# Recognition of a SUI1 homolog by a helical minibinder

The surface covered by the binder ran across several β-strands and their adjoining loops. One loop presented an arginine and a tryptophan, the strands offered a hydrophobic patch of leucine and methionine, and a glycine-rich stretch exposed its backbone near a helical lysine. The target was the protein translation factor SUI1 homolog from the TACK group, and the binder was a 75-residue miniprotein. Nothing was assayed: all structures and effects on binding were model predictions.

Target sequence: MVGIEEALGERIKPFDEKEVFEELSKEEQVITIRLETTRWDKQLTIIEGINPKEVNLAELAKKLKTYCACGGTVKNNAIMLQGDHRHKVYDYLTKNGFSKSSITII

Starting binder: GIEDLAREAVDLAYKPVDDEEFERFVRRLQERNGGVTEEQADQLMKRYQDFIFANKVDSEEELIKAAIYYLRLLQ

The predicted pose of the binder on its target:
Amino acid sequence: MVGIEEALGERIKPFDEKEVFEELSKEEQVITIRLETTRWDKQLTIIEGINPKEVNLAELAKKLKTYCACGGTVKNNAIMLQGDHRHKVYDYLTKNGFSKSSITII
Amino acid sequence: GIEDLAREAVDLAYKPVDDEEFERFVRRLQERNGGVTEEQADQLMKRYQDFIFANKVDSEEELIKAAIYYLRLLQ
Repeated sequence: MVGIEEALGERIKPFDEKEVFEELSKEEQVITIRLETTRWDKQLTIIEGINPKEVNLAELAKKLKTYCACGGTVKNNAIMLQGDHRHKVYDYLTKNGFSKSSITII
Repeated sequence: GIEDLAREAVDLAYKPVDDEEFERFVRRLQERNGGVTEEQADQLMKRYQDFIFANKVDSEEELIKAAIYYLRLLQ
């Protein structure tokens, strides 16, 4: 219809700027919370992507084990929790300083 | 040594299914004790994992000590 509406439609596409931001933010944490099964049919909640230089993983794992009432350990900069606690982990992390946009549940 | 095997057992117990790594672990057990079968190793690992999950074992030191206990049962 009128060229003004098309010009306004082109004025700002956040995705053009977000492509630049995504390239710059490649150094930021991308945290995944996933469920896996061991060879002997136990479930593990695995938390990956937390920067160990910024977060003491042993302390975080201890707090998560208490919050989820489960055992677990830290291995290869990932936190391994016994059982399926993906939603509790998400809840704990978002309430304790981690951005929802940085976390993916798989 | 037995401590290295124990660390491998801890890793396997806290890892998604990985048949290739388990087969490597069995070979290392057999290098130490040629009488160990894959079935024996599999049953031992199942018992070990059941134990650490049931008791919520939550320290690396205790995970390793428990693994050494179970590995010695193959002796």

At the start, binder Phe22, Met45, Lys46 and Gln49 gathered around target Trp40, while binder Tyr14 and Phe53 rested on target Leu44. Binder Asp19 and Asp50 formed salt bridges with target Arg39 and Lys42, respectively. Each round was built on, and compared with, the best design so far, called the reference.

## 1. Tyr14Phe + Ile52Val + Lys56Gly

With Tyr14Phe + Ile52Val + Lys56Gly, affinity for the target was predicted to increase. In the binder's first helix, Phe14 kept contact with target Met80 and Gln82 but lacked the hydroxyl that had bonded to Gln82. Position 52, in the third helix, lost its backbone hydrogen bond to the same glutamine, and loop residue Gly56 gave up the lysine's contacts with target Ala69 and Cys70. Nearby, binder Asp58 gained a hydrogen bond to the backbone of target Gly72.

A more flexible loop may have helped, but the mutations' effects could not be separated here. All three entered the new reference.

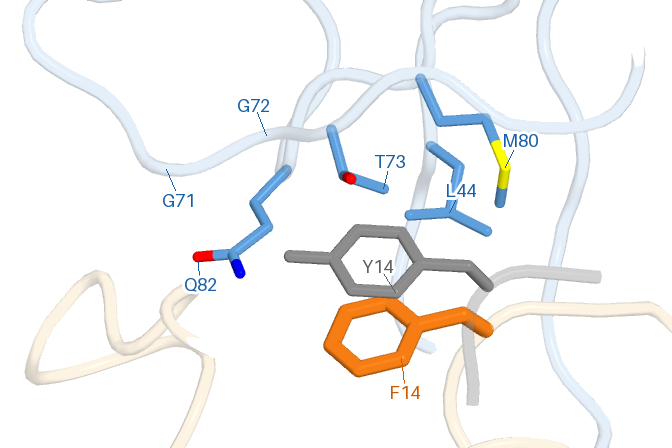
Tyr14Phe, with the old side chain in gray, the new in orange, and target residues including Leu44, Met80 and Gln82 in blue. Throughout, dashed lines are the polar contacts of just the one model drawn; the description keeps to bonds found in a majority of the models.

## 2. Gln49Glu

Relative to the reference, Gln49Glu greatly weakened the predicted association. Like the glutamine, this third-helix glutamate hydrogen-bonded to target Thr38 and lay against Trp40 and Lys42. Elsewhere, binder Asp58 lost its hold on target Gly72. Stripping water from a carboxylate beside the indole ring plausibly cost more than the neighboring lysine repaid. The reference was retained.

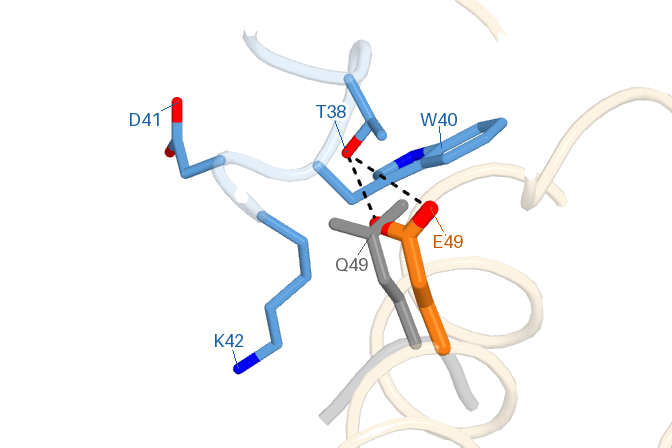
Gln49Glu beside target Thr38, Trp40, Asp41 and Lys42.

## 3. Lys15Arg + Gln49Leu

As a result of Lys15Arg + Gln49Leu, the binder gained computed affinity. Leu49 surrendered the hydrogen bond to target Thr38 but stayed against Trp40 and Lys42, while binder loop position 15 only grazed the target before and after. Leucine probably suited the aromatic ring and the lysine's hydrocarbon stem, although its contribution was not isolated. Both mutations were carried forward.

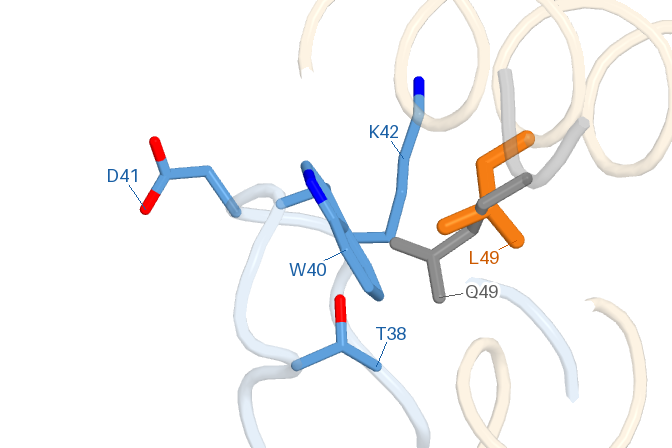
Gln49Leu among target Thr38, Trp40, Asp41 and Lys42.

## 4. Met45Tyr

The prediction marked Met45Tyr as strongly affinity-reducing. Both side chains reached target Trp40 from the third helix. Binder Asp42 gained a salt bridge to target Arg39, but binder Val17 lost its packing and backbone hydrogen bond with that arginine. A rigid ring may have fitted around the tryptophan less readily than a pliable methionine. Met45 was kept.

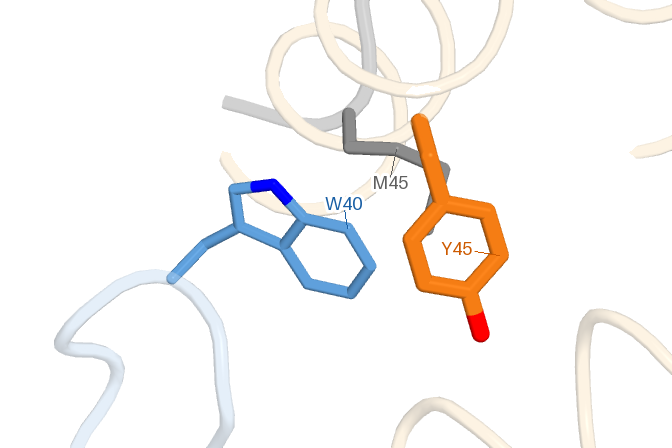
Met45Tyr next to target Trp40.

## 5. Asp58Glu

Introduced into this binder, Asp58Glu was a large setback for modelled binding. The longer loop residue preserved the salt bridge to target Lys65 and made a backbone hydrogen bond to target Thr73. However, it no longer nestled against target Gly71 and Gly72 or bonded to the latter's backbone. Since the charge was unchanged, aspartate's shorter reach appeared to matter. The mutation was discarded.

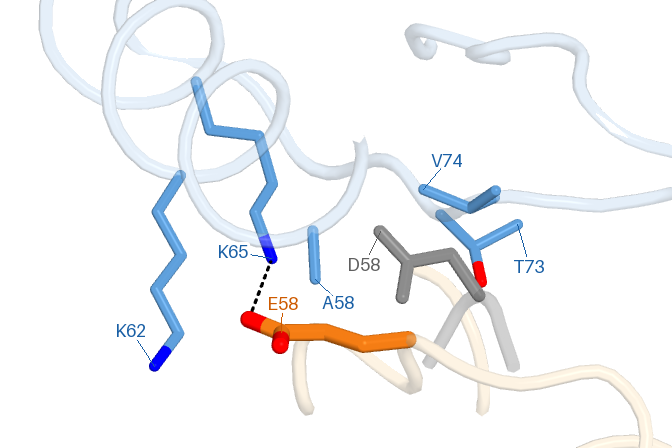
Asp58Glu near target Lys62, Lys65 and Thr73, with the old binder laid onto the new pose.

## 6. Phe14Arg + Lys46Gly + Phe53Ile

With Phe14Arg + Lys46Gly + Phe53Ile, affinity was expected to fall sharply. Binder position 14 moved from target Leu44 to Thr73. In the third helix, Gly46 scarcely reached target Trp40, on which the lysine had rested, and Ile53 held target Lys42 but lost Leu44 and Gln82. Reduced nonpolar coverage was a likely cause, though no single mutation could be blamed. The reference stood.

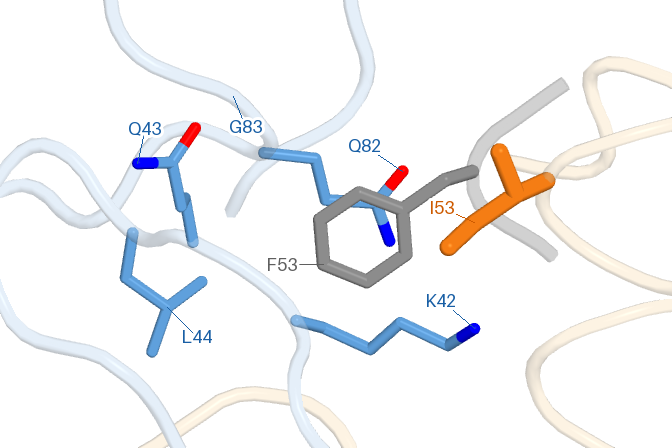
Phe53Ile with target Lys42, Leu44 and Gln82.

## 7. Arg15Glu

Compared with the reference, Arg15Glu weakened the computed association. The loop arginine had only brushed target Glu36, whereas glutamate formed a salt bridge with target Lys75. Binder Val17 meanwhile lost its backbone hydrogen bond to target Arg39. Surface ion pairs compete with water and often yield little, which may be why this one brought no net benefit. Arg15 remained.

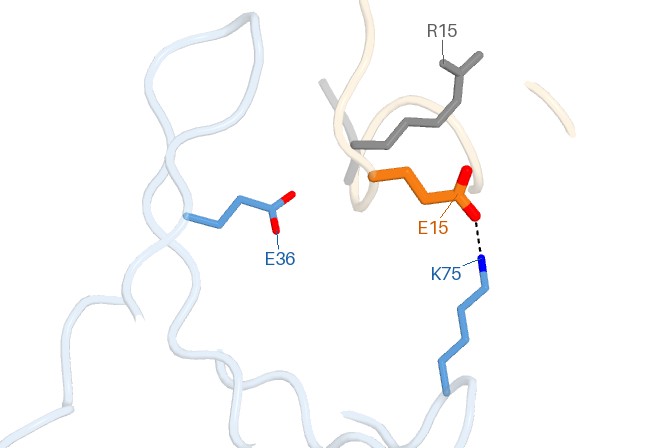
Arg15Glu with target Glu36 and Lys75.

## 8. Pro16Gln + Asp18Glu

Through Pro16Gln + Asp18Glu, predicted affinity was lost. In the loop after the binder's first helix, Gln16 kept proline's contact with target Glu36 and added hydrogen bonds to Glu36 and the backbone of Thr37. Binder position 18 stayed at the fringe of target Arg39, and binder Val17 lost its bond to that residue. Proline's rigidity may have been worth more than the added bonds, but the paired change left this uncertain. Neither mutation was adopted.

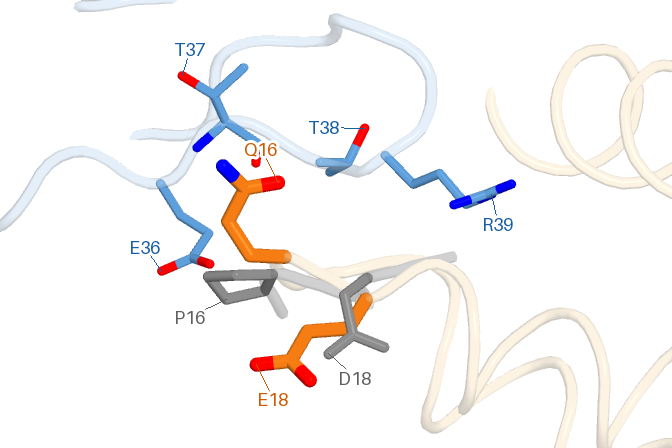
Pro16Gln + Asp18Glu along target Glu36 to Arg39, with the old binder superposed on the new pose.

## 9. Val57Ala

Val57Ala was classed by the prediction as markedly affinity-reducing. This loop position kept its backbone hydrogen bond to target Gln82 and added a main-chain bond with target Gly72. Its neighbor, binder Asp58, lost its own bond to Gly72 and its contact with target Gly71. The β-branched valine may therefore have served to shape the loop and position the aspartate. The reference kept Val57.

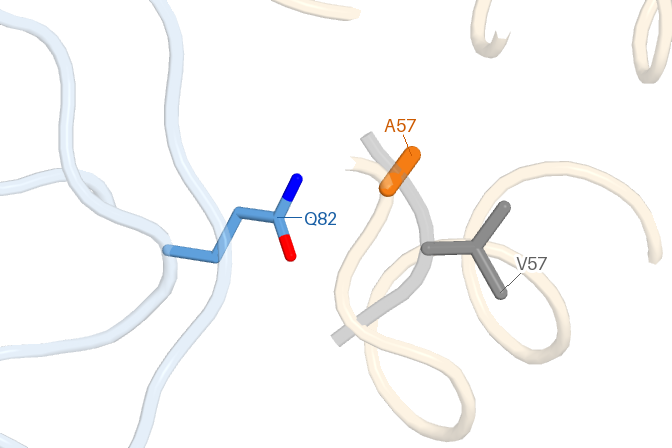
Val57Ala beside target Gln82.

## 10. Gly56Tyr

In this binder, Gly56Tyr was a neutral change for predicted binding. Where the loop glycine had hardly met the target, tyrosine lay against target Ala69 and Cys70 and hydrogen-bonded to the Ala69 backbone. The cost of ordering a large side chain may have offset these contacts. The reference was unchanged.

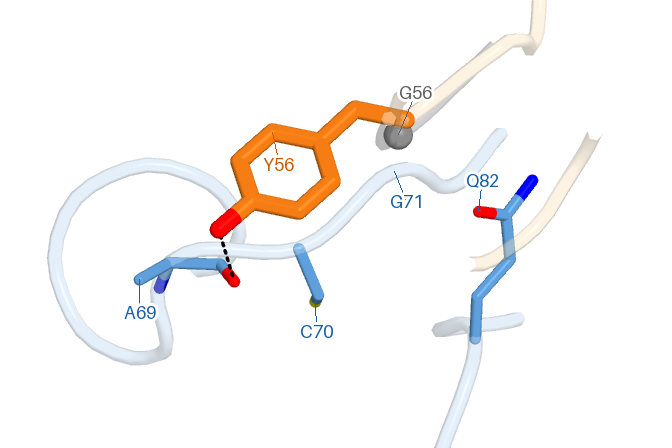
Gly56Tyr near target Ala69, Cys70, Gly71 and Gln82.

## 11. Asp42Val

With Asp42Val, affinity was predicted to decrease. This third-helix position exchanged a hydrogen bond to target Trp40 for nonpolar contact, and the binder shifted on the target. Binder Phe53, Val57 and Asp58 lost interactions with target Lys42, Gln82 and Gly71, respectively. The directional bond to the tryptophan may have helped align the whole interface. Asp42 was retained.

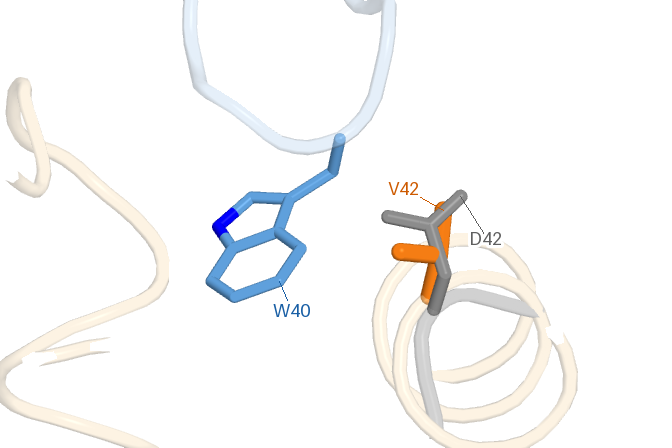
Asp42Val at target Trp40, with the old binder overlaid on the new pose.

## 12. Gly56Arg

Relative to the reference, Gly56Arg strengthened the modelled association. Arginine reached from the loop to target Ala69 and Cys70 and hydrogen-bonded to the Ala69 backbone, none of which glycine had done. Tyrosine had made the same contacts without benefit, so contacts alone did not explain the gain. A charged guanidinium may be the better partner for an exposed carbonyl.

Binder Val17 lost its hydrogen bond to target Arg39 here too, suggesting that this bond was dispensable. Arg56 joined the reference.

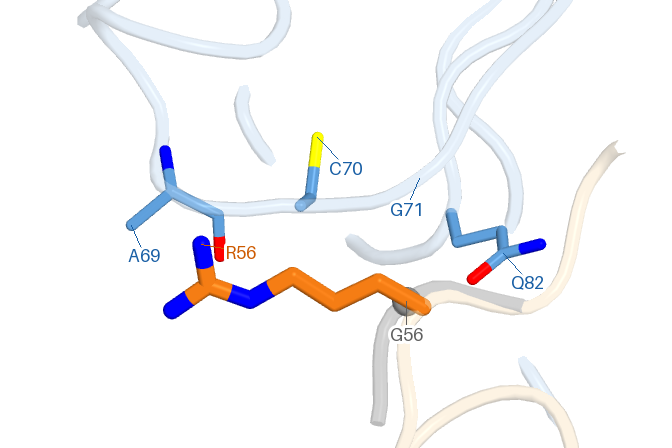
Gly56Arg near target Ala69, Cys70, Gly71 and Gln82.

## 13. Phe14Ile + Glu38Asp + Leu49Phe

As a result of Phe14Ile + Glu38Asp + Leu49Phe, much computed affinity was lost. Binder Ile14 touched target Thr73 instead of Leu44 and Met80, which binder Pro16 now contacted. In the third helix, Asp38 lost a marginal contact with target Arg39, while Phe49 kept leucine's partners. Hydrogen bonds from binder Asp42, Arg56 and Val57 also disappeared, hinting at a broadly poorer fit that could not be traced to one mutation. None was kept.

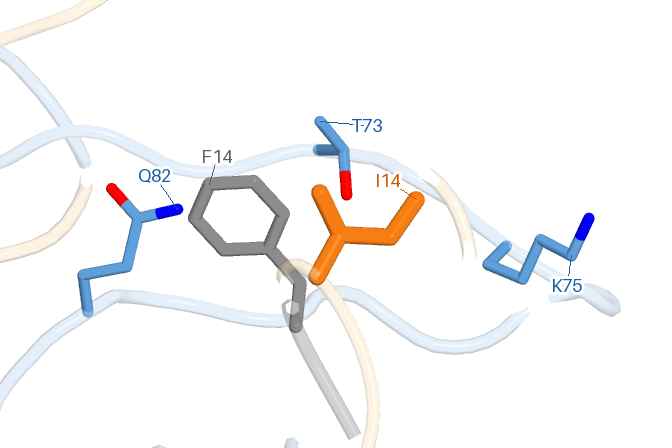
Phe14Ile with target Thr73, Lys75 and Gln82, the old binder being laid onto the new pose.

## 14. Phe14Tyr

The computed verdict on Phe14Tyr was strongly affinity-reducing. Restoring the starting residue in the first helix preserved contact with target Leu44 and Met80 and added a hydrogen bond to target Gln82, so the contacts showed no obvious defect. Desolvating the hydroxyl may have cost more than its bond returned. This single change suggested that Tyr14Phe had contributed in the first round, albeit in a different background. Phe14 stayed.

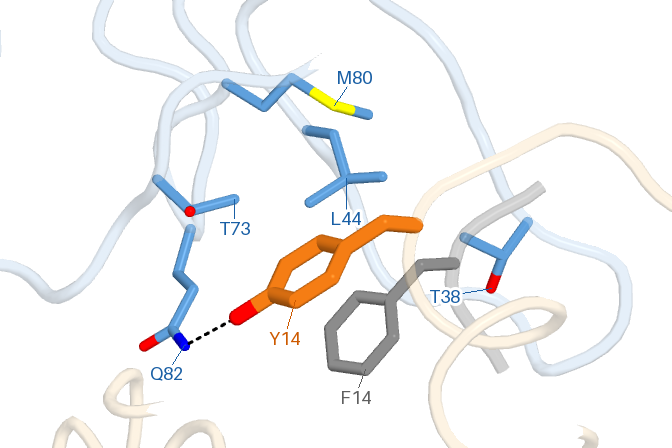
Phe14Tyr among target Leu44, Met80 and Gln82.

## 15. Phe14Trp + Asp18Gln

Introduced together, Phe14Trp + Asp18Gln were a major setback for predicted binding. The indole spread beyond target Leu44 and Met80 to Gly72, Thr73 and Gln82. Binder Gln18 and Val17 lost touch with target Arg39, which gained salt bridges to binder Glu38 and Asp42. The broader contacts did not account for the result. Tryptophan may have been too bulky or polar for the patch, although the loop mutation could also have mattered. Both were set aside.

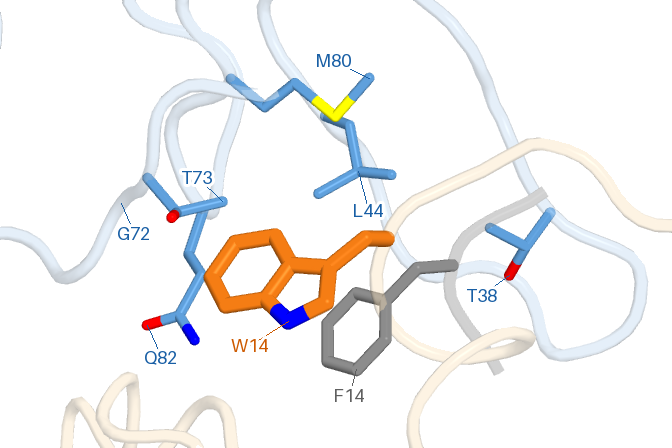
Phe14Trp with target Leu44, Gly72, Thr73, Met80 and Gln82.

## 16. Leu12Tyr + Arg56Phe

With Leu12Tyr + Arg56Phe, affinity was expected to drop steeply. In the binder's first helix, Tyr12 settled against target Trp40, which leucine had only skimmed. Binder Phe56 still covered target Ala69 and Cys70 but could not donate arginine's hydrogen bond. Covering a carbonyl without satisfying it may have been costly, as may crowding the tryptophan, and the round did not distinguish the two. The reference was retained.

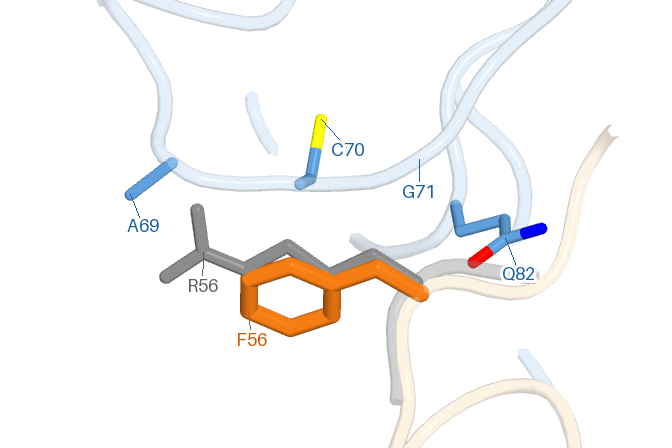
Arg56Phe beside target Ala69, Cys70, Gly71 and Gln82.

## The resulting design

The best design was that of round 12, which carried Tyr14Phe + Lys15Arg + Gln49Leu + Ile52Val + Lys56Arg relative to the start. Its predicted binding was far better than the starting binder's, and its interface was modelled with confidence.

Final binder: GIEDLAREAVDLAFRPVDDEEFERFVRRLQERNGGVTEEQADQLMKRYLDFVFANRVDSEEELIKAAIYYLRLLQ

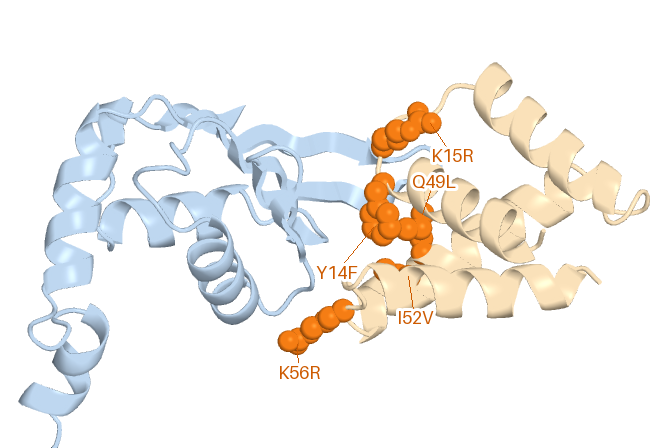
The final complex, with the target in pale blue, the binder in pale orange, and side chains that differ from the start as orange spheres.

## What the target asked of a binder

Over target Leu44 and Met80, the predictions favored phenylalanine at binder position 14, with Phe53 covering target Lys42, Leu44 and Gln82 alongside it. Around target Trp40, they favored Phe22, the flexible or aliphatic Met45, Lys46 and Leu49, and a hydrogen bond from Asp42. Binder Asp19 and Asp50 supplied flanking salt bridges to target Arg39 and Lys42, though neither was varied. At the glycine-rich stretch, the preferred binder loop offered a long cationic donor at 56, valine at 57 and a short carboxylate at 58.

The predictions disfavored tyrosine at binder positions 14 and 45, glutamate at 15, 49 and 58, valine at 42 and alanine at 57. Other replacements of Phe14, and those of Pro16, Lys46, Phe53 and Arg56, fared poorly but were tried only in combination. Overall, the predictions favored well-fitted nonpolar packing bordered by precisely placed polar groups, and an extra hydrogen bond or salt bridge was no reliable sign of improvement.